Scientist: The target is ABHD14B, a putative protein-lysine deacylase.
Target sequence: MSVLLLHGIRFSSENWLHIGTLETLARAGCRAVAIDLPGLGQSKSAEAPAPVGELAPASFLKGVCEQLGLGPVVVISPSLSGMYSLPFLLQHQALVRAYVPVAPICTDRFTAEQYQSVTVPSLIVYGDQDAQLGEASLRNLSNLSNHSVVVMKGAGHPCYLDDPDTWHKALTGFLNTL
Starting antibody Fv, VH (HC) then VL (LC), each chain numbered sequentially: VH: QVQLVQSGAEVKKPGASVKVSCKASGYTGTLLTVSWVRQAPGQGLEWMGVIFRSGLTLYAQKLQGRVTMTTDTSTSTAYMELRSLRSDDTAVYYCARDISYRLDVWGQGTTVTVSS VL: DIQMTQSPSSLSASVGDRVTITCRASEDLLNKLSWYQQKPGKAPKLLIYAIDNLQTGVPSRFSGSGSGTDFTLTISSLQPEDFATYYCQQSLYGDTFGQGTKLEIK

Backbone model:
Amino acid sequence: MSVLLLHGIRFSSENWLHIGTLETLARAGCRAVAIDLPGLGQSKSAEAPAPVGELAPASFLKGVCEQLGLGPVVVISPSLSGMYSLPFLLQHQALVRAYVPVAPICTDRFTAEQYQSVTVPSLIVYGDQDAQLGEASLRNLSNLSNHSVVVMKGAGHPCYLDDPDTWHKALTGFLNTL
Amino acid sequence: QVQLVQSGAEVKKPGASVKVSCKASGYTGTLLTVSWVRQAPGQGLEWMGVIFRSGLTLYAQKLQGRVTMTTDTSTSTAYMELRSLRSDDTAVYYCARDISYRLDVWGQGTTVTVSS
Amino acid sequence: DIQMTQSPSSLSASVGDRVTITCRASEDLLNKLSWYQQKPGKAPKLLIYAIDNLQTGVPSRFSGSGSGTDFTLTISSLQPEDFATYYCQQSLYGDTFGQGTKLEIK
């Protein structure tokens, strides 16, 4: 099972190594790949395909998966990376094994009917201290036809950084259902 | 009910280092996400960086390479160390609990004076 | 780097006045905007987070509004204890405070 890990605007692929998510996924038998999004992390010189807050082309993550030789992937998508993962999910769901949104942006850019058309198993994650974006993303993403929800008590917007242990348990528990 | 108590005032010479402590009390968790903010005399607030519960750190670009933020879970204490001090590092240094990028509980501040 | 500009730098007002303070960001903040109050010799105090959410214990005369790059803090009826310096803060691209707005008694 292949896992593609994205990141938020203040962060990079290195965060997944630091908090032990890559090790956790490897121990679970997953092939995990974390990338730096264009203009961020180690990809600071790469031109972004869209301004922050605007949807990227769905072909962007499709191209990433093709270049890395990744089949259908579990996509882990916090915050900023919603601008990349949501168009990919909605236009190329055959390439998505499962979707793990973590309080992503851009969830209001799609209709309830568009979300309902997605059959990909999804785990919606957010921190209960993430009052605005976490709750708004849950409200929109609850239209996904096949989803479950984890609310991380006492955690803020980068909830997996606030409580890595709860994050890893939720993630591995979800992956075991696939 | 969360309280943050900082270490006392410090006087340093240029080129030295300072390490300010921030002890948390009145909560049931093991660690807090802590931001550090400083304020030079007569000036505004300047964010220095954050240390997350996970131990991950993010620093303000201008301080990158001179600042280290750490925590000690056994004492519920966060630390900020600033190295290679200059006179323009003279400021009051605050720690604050950082929840979803809002600083809702602040320490009392620690005055650091850098003079030759 | 995101530039945060507050207006005005200072203002004088009387008890009972309606006061507005503005904050402009050089880029869209995606709701990551907070307001703080600081009195001389004291630590800052969080008033408002995520543009318009009132922090617990803050009087309802304080309110926030705005979107994108333009934000406003409003005090509907100024009280004696409201004379202080006010800061906006963005937390999207690293944390940046505005330069502050000093509110003085007339």
Every structure and every binding change discussed here is a computational model's prediction, not an observation, and whether any of these designs really binds is unknown.

Scientist: Take HC L56→V first. L56 is in CDR-H2, where it rests against target F11, N15, H18 and L161, and its backbone H-bonds to H18. Does the substitution hurt or help binding to the target?

Colleague: It helps, by prediction, and V56 goes into the parent. The new side chain keeps H18 and L161 but gives up F11, N15 and the backbone H-bond. The contact list shrinks, so it doesn't explain the gain. The most I'd infer is that a smaller hydrophobic residue suits this spot.

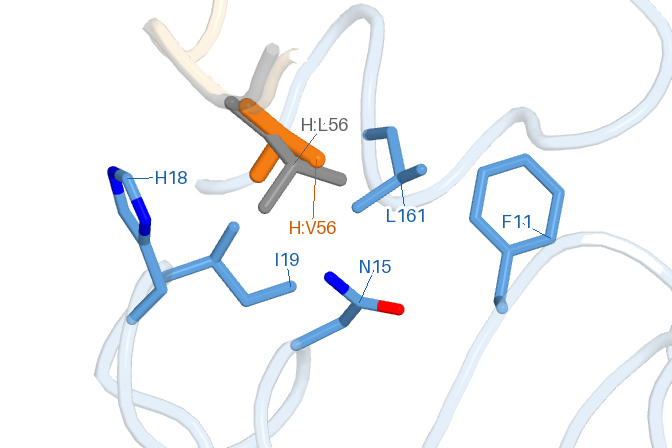
HC L56→V in close-up, with the old side chain in gray, the new one in orange and target residues F11, N15, H18, I19 and L161 in blue. In every panel, a dashed line is a polar contact in that particular model; the text follows the consensus of the predictions, so the two can differ.

Scientist: Next is LC L92→F, in CDR-L3. L92 sits against target I9. Would you expect the substitution to destabilise the complex?

Colleague: No, the complex is predicted to be more stable, so F92 joins the parent. F92 still covers I9 and now reaches V52 as well, while LC A50 loses its contact with Q132. A likely reason is that the larger aromatic ring buries more of a hydrophobic patch.

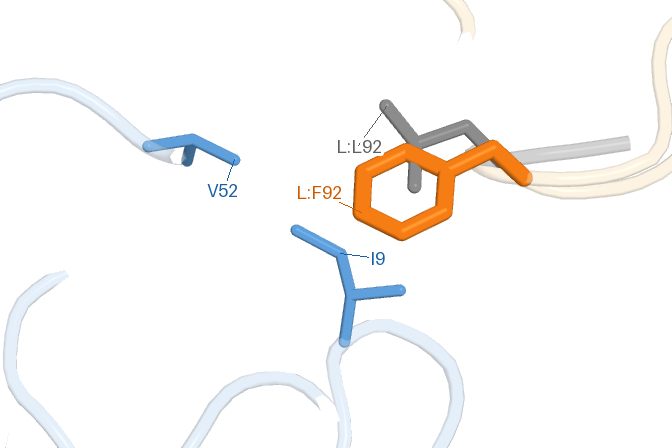
Close-up of LC L92→F with target residues I9 and V52.

Scientist: Two positions along the same loop is LC G94→P. G94 only grazes target R10. Would that be considered an affinity-maturing change?

Colleague: No, it is predicted to erode affinity, and by a large margin. The parent keeps G94. P94 actually makes firmer contact with R10, and HC S100 gains an H-bond to the backbone of Q129 while losing its contact with G156. Those contacts don't account for so big a drop. Proline is much more rigid than glycine, so the loop may no longer settle as well, but that is an inference.

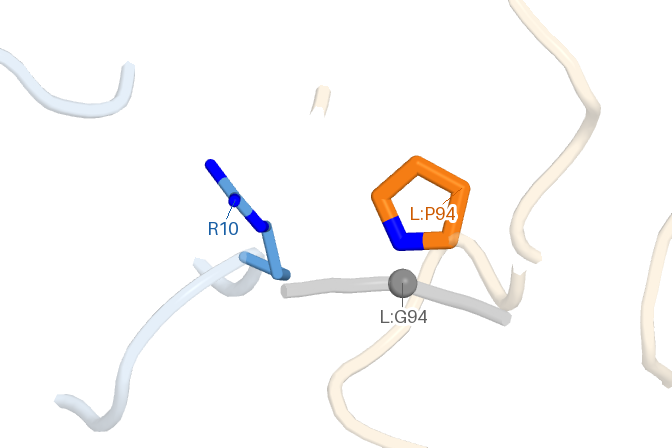
Close-up of LC G94→P beside target residue R10.

Scientist: Now a double variant, LC K32→F + N53→R. K32, in CDR-L1, lies at the fringe of target D130 and H157. N53, in CDR-L2, has only slight contact with Q132. Does the pair hurt or help?

Colleague: It helps, and the predicted gain is large. Both substitutions enter the parent. F32 now lies against Q132, L133 and H157, and R53 rests on A131. Elsewhere, HC S100 gains two H-bonds to Q132, one from its backbone and one from its side chain, and HC R53 gains one to the backbone of D162. F92 lets go of V52. An aromatic ring probably suits the surface at 32 better than a charged lysine, but this variant alone can't divide the credit.

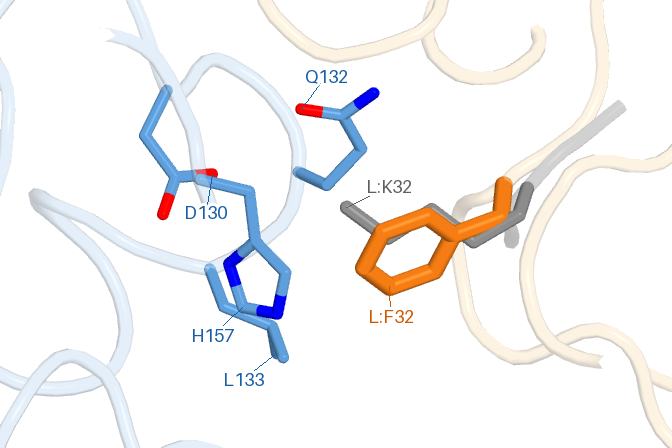
Close-up of LC K32→F with target residues D130, Q132, L133 and H157.

Scientist: Then LC R53→I tests one half of that pair. R53 rests on target A131. Would you expect the swap to destabilise the complex?

Colleague: No, predicted stability stays about the same, so the parent keeps R53. I53 has only a light touch on A131. The arginine's charge doesn't seem to be essential here, perhaps because a small alanine offers it little to work with. That also hints that F32 mattered more in the double variant.

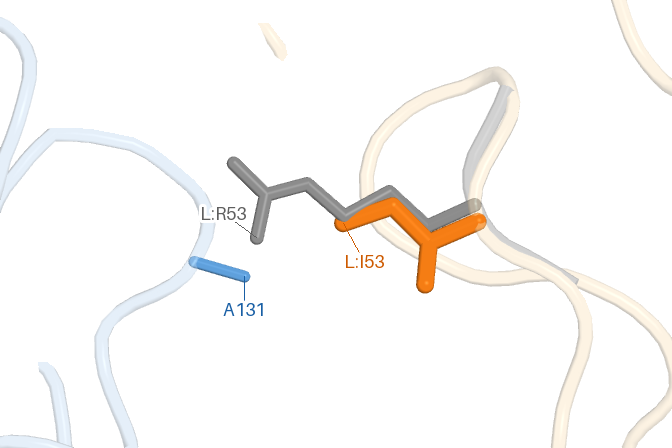
Close-up of LC R53→I with target residue A131.

Scientist: On the heavy chain, consider HC T33→P. T33 is in CDR-H1 and H-bonds to target D162. Is this an affinity-maturing change?

Colleague: No, predicted affinity stays flat, and the parent is unchanged. P33 loses the H-bond and merely brushes D162, while the backbone of HC S54 picks up an H-bond to H18. The T33 bond may be dispensable because HC R53 also holds D162.

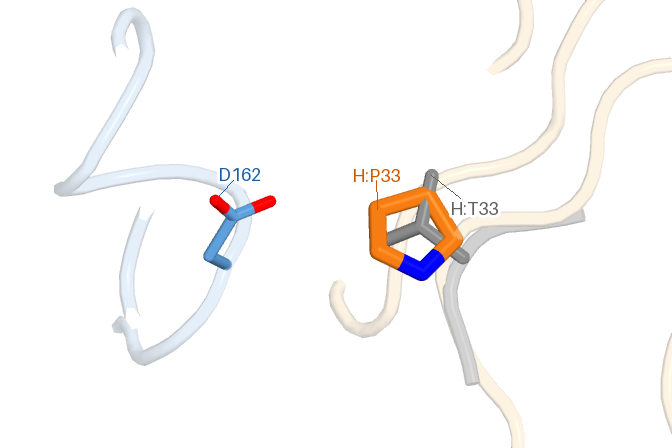
Close-up of HC T33→P with target residue D162.

Scientist: HC I99→V is a small trim in CDR-H3. I99 sits against target Q129. Does it hurt or help?

Colleague: Neither; predicted binding is about the same, and I99 stays in the parent. V99 keeps the contact with Q129. The two side chains are both hydrophobic and differ little in size, which probably explains the indifference.

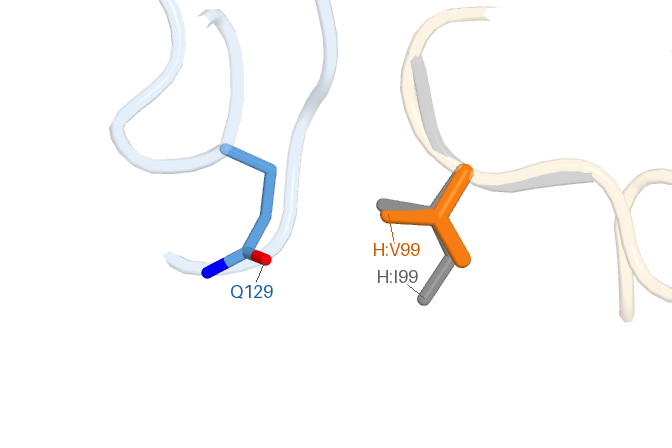
Close-up of HC I99→V with target residue Q129.

Scientist: Another pair is LC A50→V + S91→R. A50, in CDR-L2, rests on target A131. S91, in CDR-L3, H-bonds to R10 through its backbone. Would you expect this to destabilise the complex?

Colleague: Yes, and strongly, according to the prediction. The parent is kept. V50 shifts its contact to Q132. R91 loses the backbone H-bond and places a positive charge close to R10, which is also positive. HC S100 loses its H-bonds to Q132 and its contact with G156, despite a new H-bond to the backbone of Q129. Like charges repel, so R91 is the natural suspect, though the two substitutions were never separated.

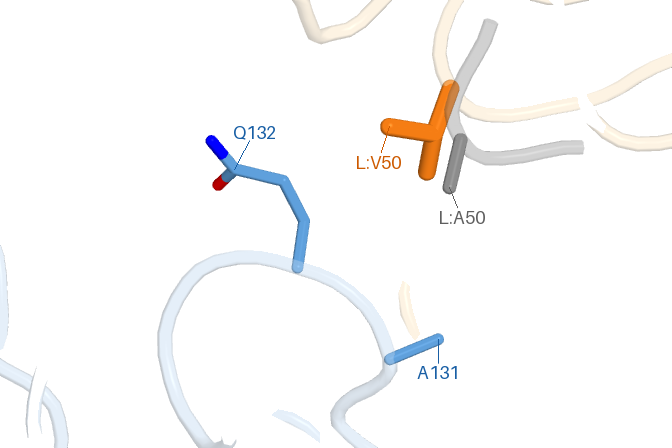
Close-up of LC A50→V with target residues A131 and Q132.

Scientist: HC R102→D reverses a charge in CDR-H3. R102 H-bonds to both the backbone and the side chain of target Q129. Would that count as affinity maturation?

Colleague: No, affinity is predicted to stay flat, and the parent keeps R102. D102 makes neither H-bond and just skims Q132. Losing two H-bonds without a predicted cost suggests they contribute little. Q129 carries no charge, so there is no salt bridge to lose.

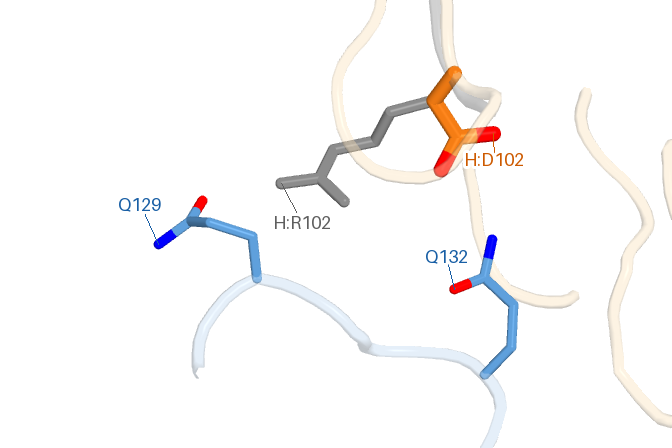
Close-up of HC R102→D with target residues Q129 and Q132.

Scientist: Back in CDR-L1, try LC F32→L. F32 covers target Q132, L133 and H157. Does the substitution hurt or help?

Colleague: It hurts, with a large predicted loss, so F32 stays. L32 holds on to Q132 only. HC S100 loses both H-bonds to Q132, and HC R53 loses its H-bond to the backbone of D162. Leucine is hydrophobic too, so greasiness alone isn't enough. The flat aromatic ring, or its size, seems to be what counts.

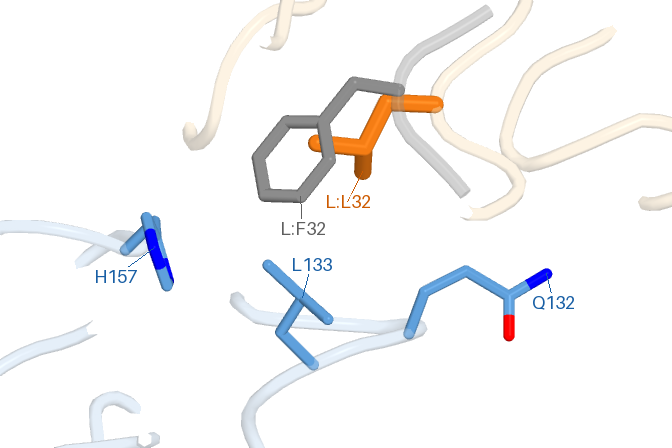
Close-up of LC F32→L with target residues Q132, L133 and H157.

Scientist: What about HC Y101→G + LC F32→W? Y101, in CDR-H3, contacts target R10, H157 and P158, and F32 is as you just described. Would this destabilise the complex?

Colleague: Yes, it is predicted to be less stable, and the parent stands. G101 has no lasting contact with the target, while W32 keeps all three of F32's. HC S100 also loses its side-chain H-bond to Q132 and its contact with G156. Glycine has no side chain to replace the tyrosine ring, which probably hurts, but the tryptophan can't be cleared of blame.

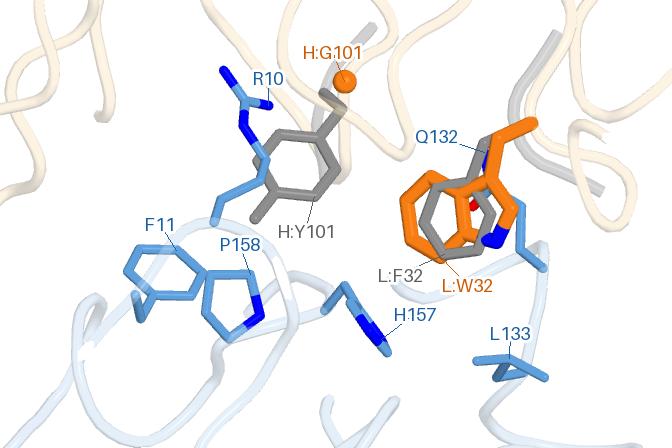
Close-up of HC Y101→G and LC F32→W with target residues R10, F11, Q132, L133, H157 and P158.

Scientist: A gentler change at the same heavy-chain position is HC Y101→F, which removes only the hydroxyl from a residue touching R10, H157 and P158. Is it affinity-maturing?

Colleague: No, predicted affinity is flat, and the parent keeps Y101. F101 retains all three contacts and adds F11. The hydroxyl therefore looks expendable, and the aromatic ring is probably the useful part.

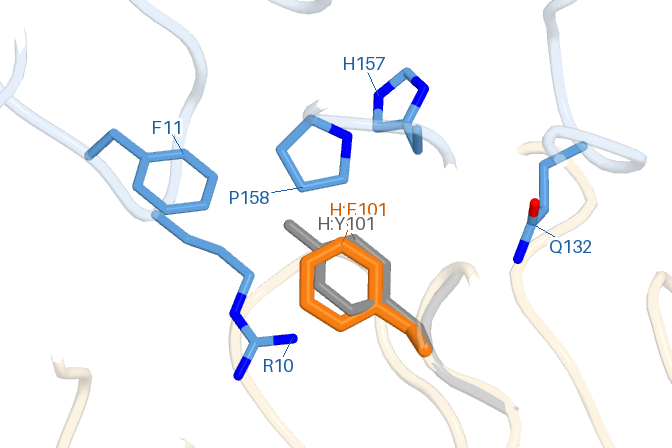
Close-up of HC Y101→F with target residues R10, F11, Q132, H157 and P158.

Scientist: LC N31→Q lengthens a CDR-L1 side chain. N31 rests against target Q132 and H-bonds to its backbone. Does the substitution hurt or help?

Colleague: Neither, by prediction, so N31 remains. Q31 stays against Q132 but loses the H-bond, while LC R53 gains one to the backbone of A131. That new bond may offset the loss, and glutamine is polar like asparagine.

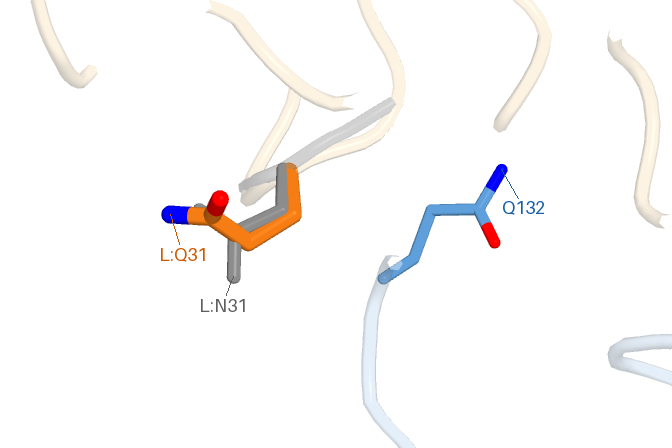
Close-up of LC N31→Q with target residue Q132.

Scientist: And LC N31→D, which puts a negative charge at that position, where N31 has the same contact and H-bond with Q132? Would you expect it to destabilise the complex?

Colleague: No, the complex is predicted to be about as stable as before, and the parent doesn't change. D31 hardly meets Q132, and R53 again gains its H-bond to the backbone of A131. The position seems tolerant, perhaps because neutral Q132 neither attracts nor repels the new charge strongly.

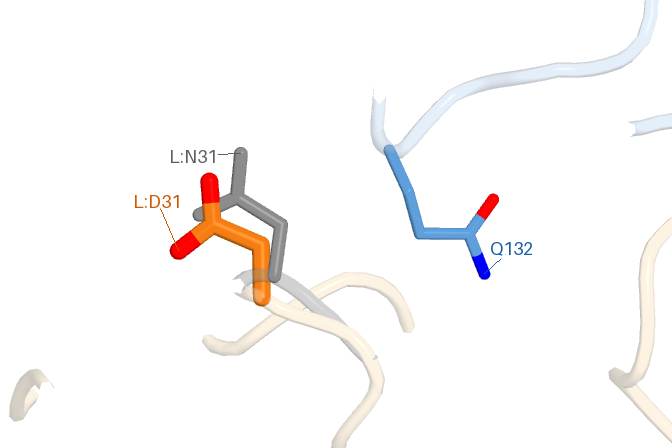
Close-up of LC N31→D with target residue Q132.

Scientist: Combine the two positions: HC Y101→N + LC N31→T. Y101 covers R10, H157 and P158, and N31 holds Q132. Does this mature affinity?

Colleague: No, it is predicted to erode affinity, so the parent is retained. N101 makes only glancing contact with R10, Q132 and H157. T31 preserves both the contact with Q132 and the H-bond to its backbone. I'd suspect N101, a small polar side chain in place of a broad ring, but the pair isn't resolved into its parts.

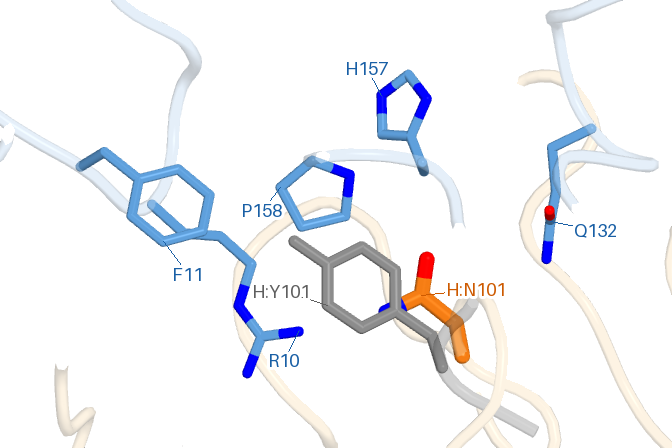
Close-up of HC Y101→N with target residues R10, F11, Q132, H157 and P158.

Scientist: Next is HC S54→M + S100→H. S54, in CDR-H2, shares a backbone-to-backbone H-bond with target L161, adds a side-chain H-bond to the L161 backbone, and touches L161 and P164. S100, in CDR-H3, H-bonds to Q132 through both backbone and side chain, H-bonds to the backbone of H157, and sits against G156. Hurt or help?

Colleague: It hurts, and the predicted drop is large. The parent keeps both serines. M54 loses the L161 contacts and H-bonds, keeping P164 and gaining a backbone H-bond to H18. H100 loses everything S100 had and touches only Q129. Both replacements are much bulkier than serine, so they probably don't fit where it did. Which one does more damage is unknown.

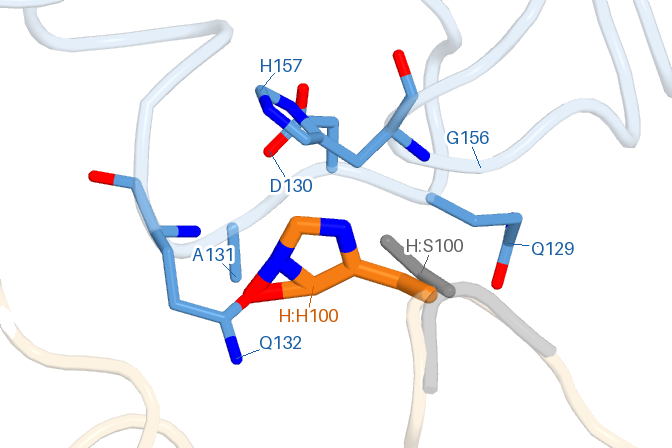
Close-up of HC S100→H with target residues Q129, D130, A131, Q132, G156 and H157.

Scientist: Then LC S91→H + F92→L. The S91 backbone H-bonds to target R10, and F92 now lies against I9 and I105. Would this destabilise the complex?

Colleague: Yes, it is predicted to be less stable, and the parent stays. H91 keeps the backbone H-bond to R10. L92 keeps I9 but loses I105, and HC Y101 lets go of P158. The smaller leucine probably covers less hydrophobic surface, which agrees with the earlier gain from L92→F, but H91 may contribute too.

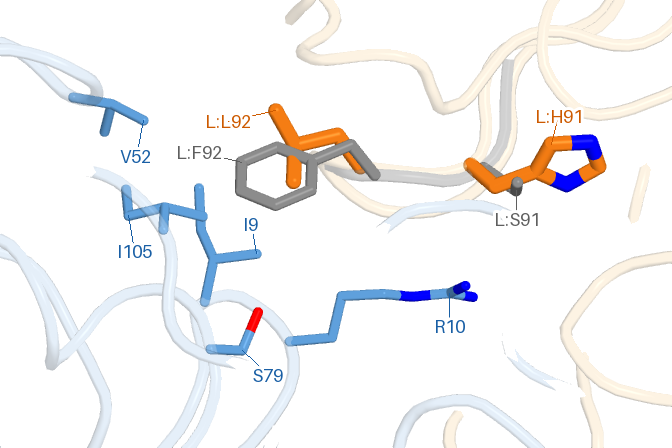
Close-up of LC S91→H and F92→L with target residues I9, R10, V52, S79 and I105.

Scientist: So which design comes out best?

Colleague: The current parent: the start plus HC L56→V, LC L92→F, LC K32→F and LC N53→R. Its predicted binding is far better than the start's.
Final sequences, VH then VL: VH: QVQLVQSGAEVKKPGASVKVSCKASGYTGTLLTVSWVRQAPGQGLEWMGVIFRSGVTLYAQKLQGRVTMTTDTSTSTAYMELRSLRSDDTAVYYCARDISYRLDVWGQGTTVTVSS VL: DIQMTQSPSSLSASVGDRVTITCRASEDLLNFLSWYQQKPGKAPKLLIYAIDRLQTGVPSRFSGSGSGTDFTLTISSLQPEDFATYYCQQSFYGDTFGQGTKLEIK

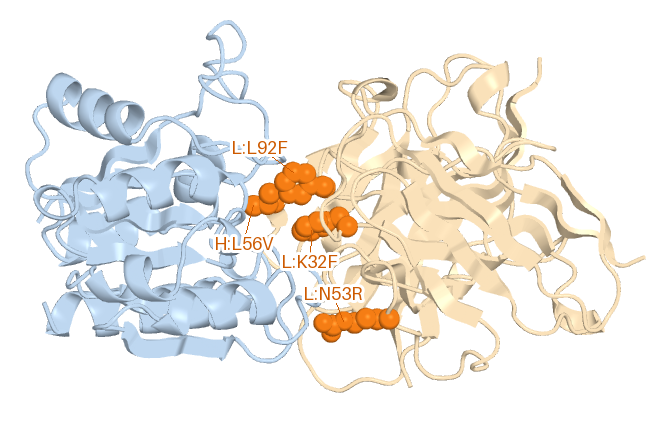
The whole final complex, with the target in pale blue, the binder in pale orange and the side chains that differ from the start as orange spheres.

Scientist: What does this target want from a binder, then?

Colleague: The predictions favor aromatic rings at three positions. LC 32 wants phenylalanine over Q132, L133 and H157; leucine there is much worse, and tryptophan was tried only alongside another change. LC 92 favors phenylalanine over leucine against I9 and its hydrophobic neighbours. HC 101 accepts tyrosine or phenylalanine, while glycine and asparagine appeared only in pairs that lost.

Scientist: And where should side chains stay small?

Colleague: HC 56 favors valine over leucine. HC S54 and S100 are best left as serines, since they H-bond around L161, Q132 and H157, though they were replaced only together. LC G94 should stay glycine, because proline is costly there.

Scientist: What about charge?

Colleague: Target R10 is positive. LC D95 forms a salt bridge with it in the model, so keeping that acid is sensible, although it was never varied. Avoid adding a positive charge nearby: the pair containing S91→R did badly, even if the blame isn't proven.

Scientist: Where is there freedom?

Colleague: HC 33, 99 and 102 and LC 31 and 53 all tolerated the single substitutions tried, even when an H-bond disappeared. The lesson is that counting contacts isn't enough. What the predictions reward is an aromatic ring over the right surface, small residues where space looks tight, and no positive charge crowding R10.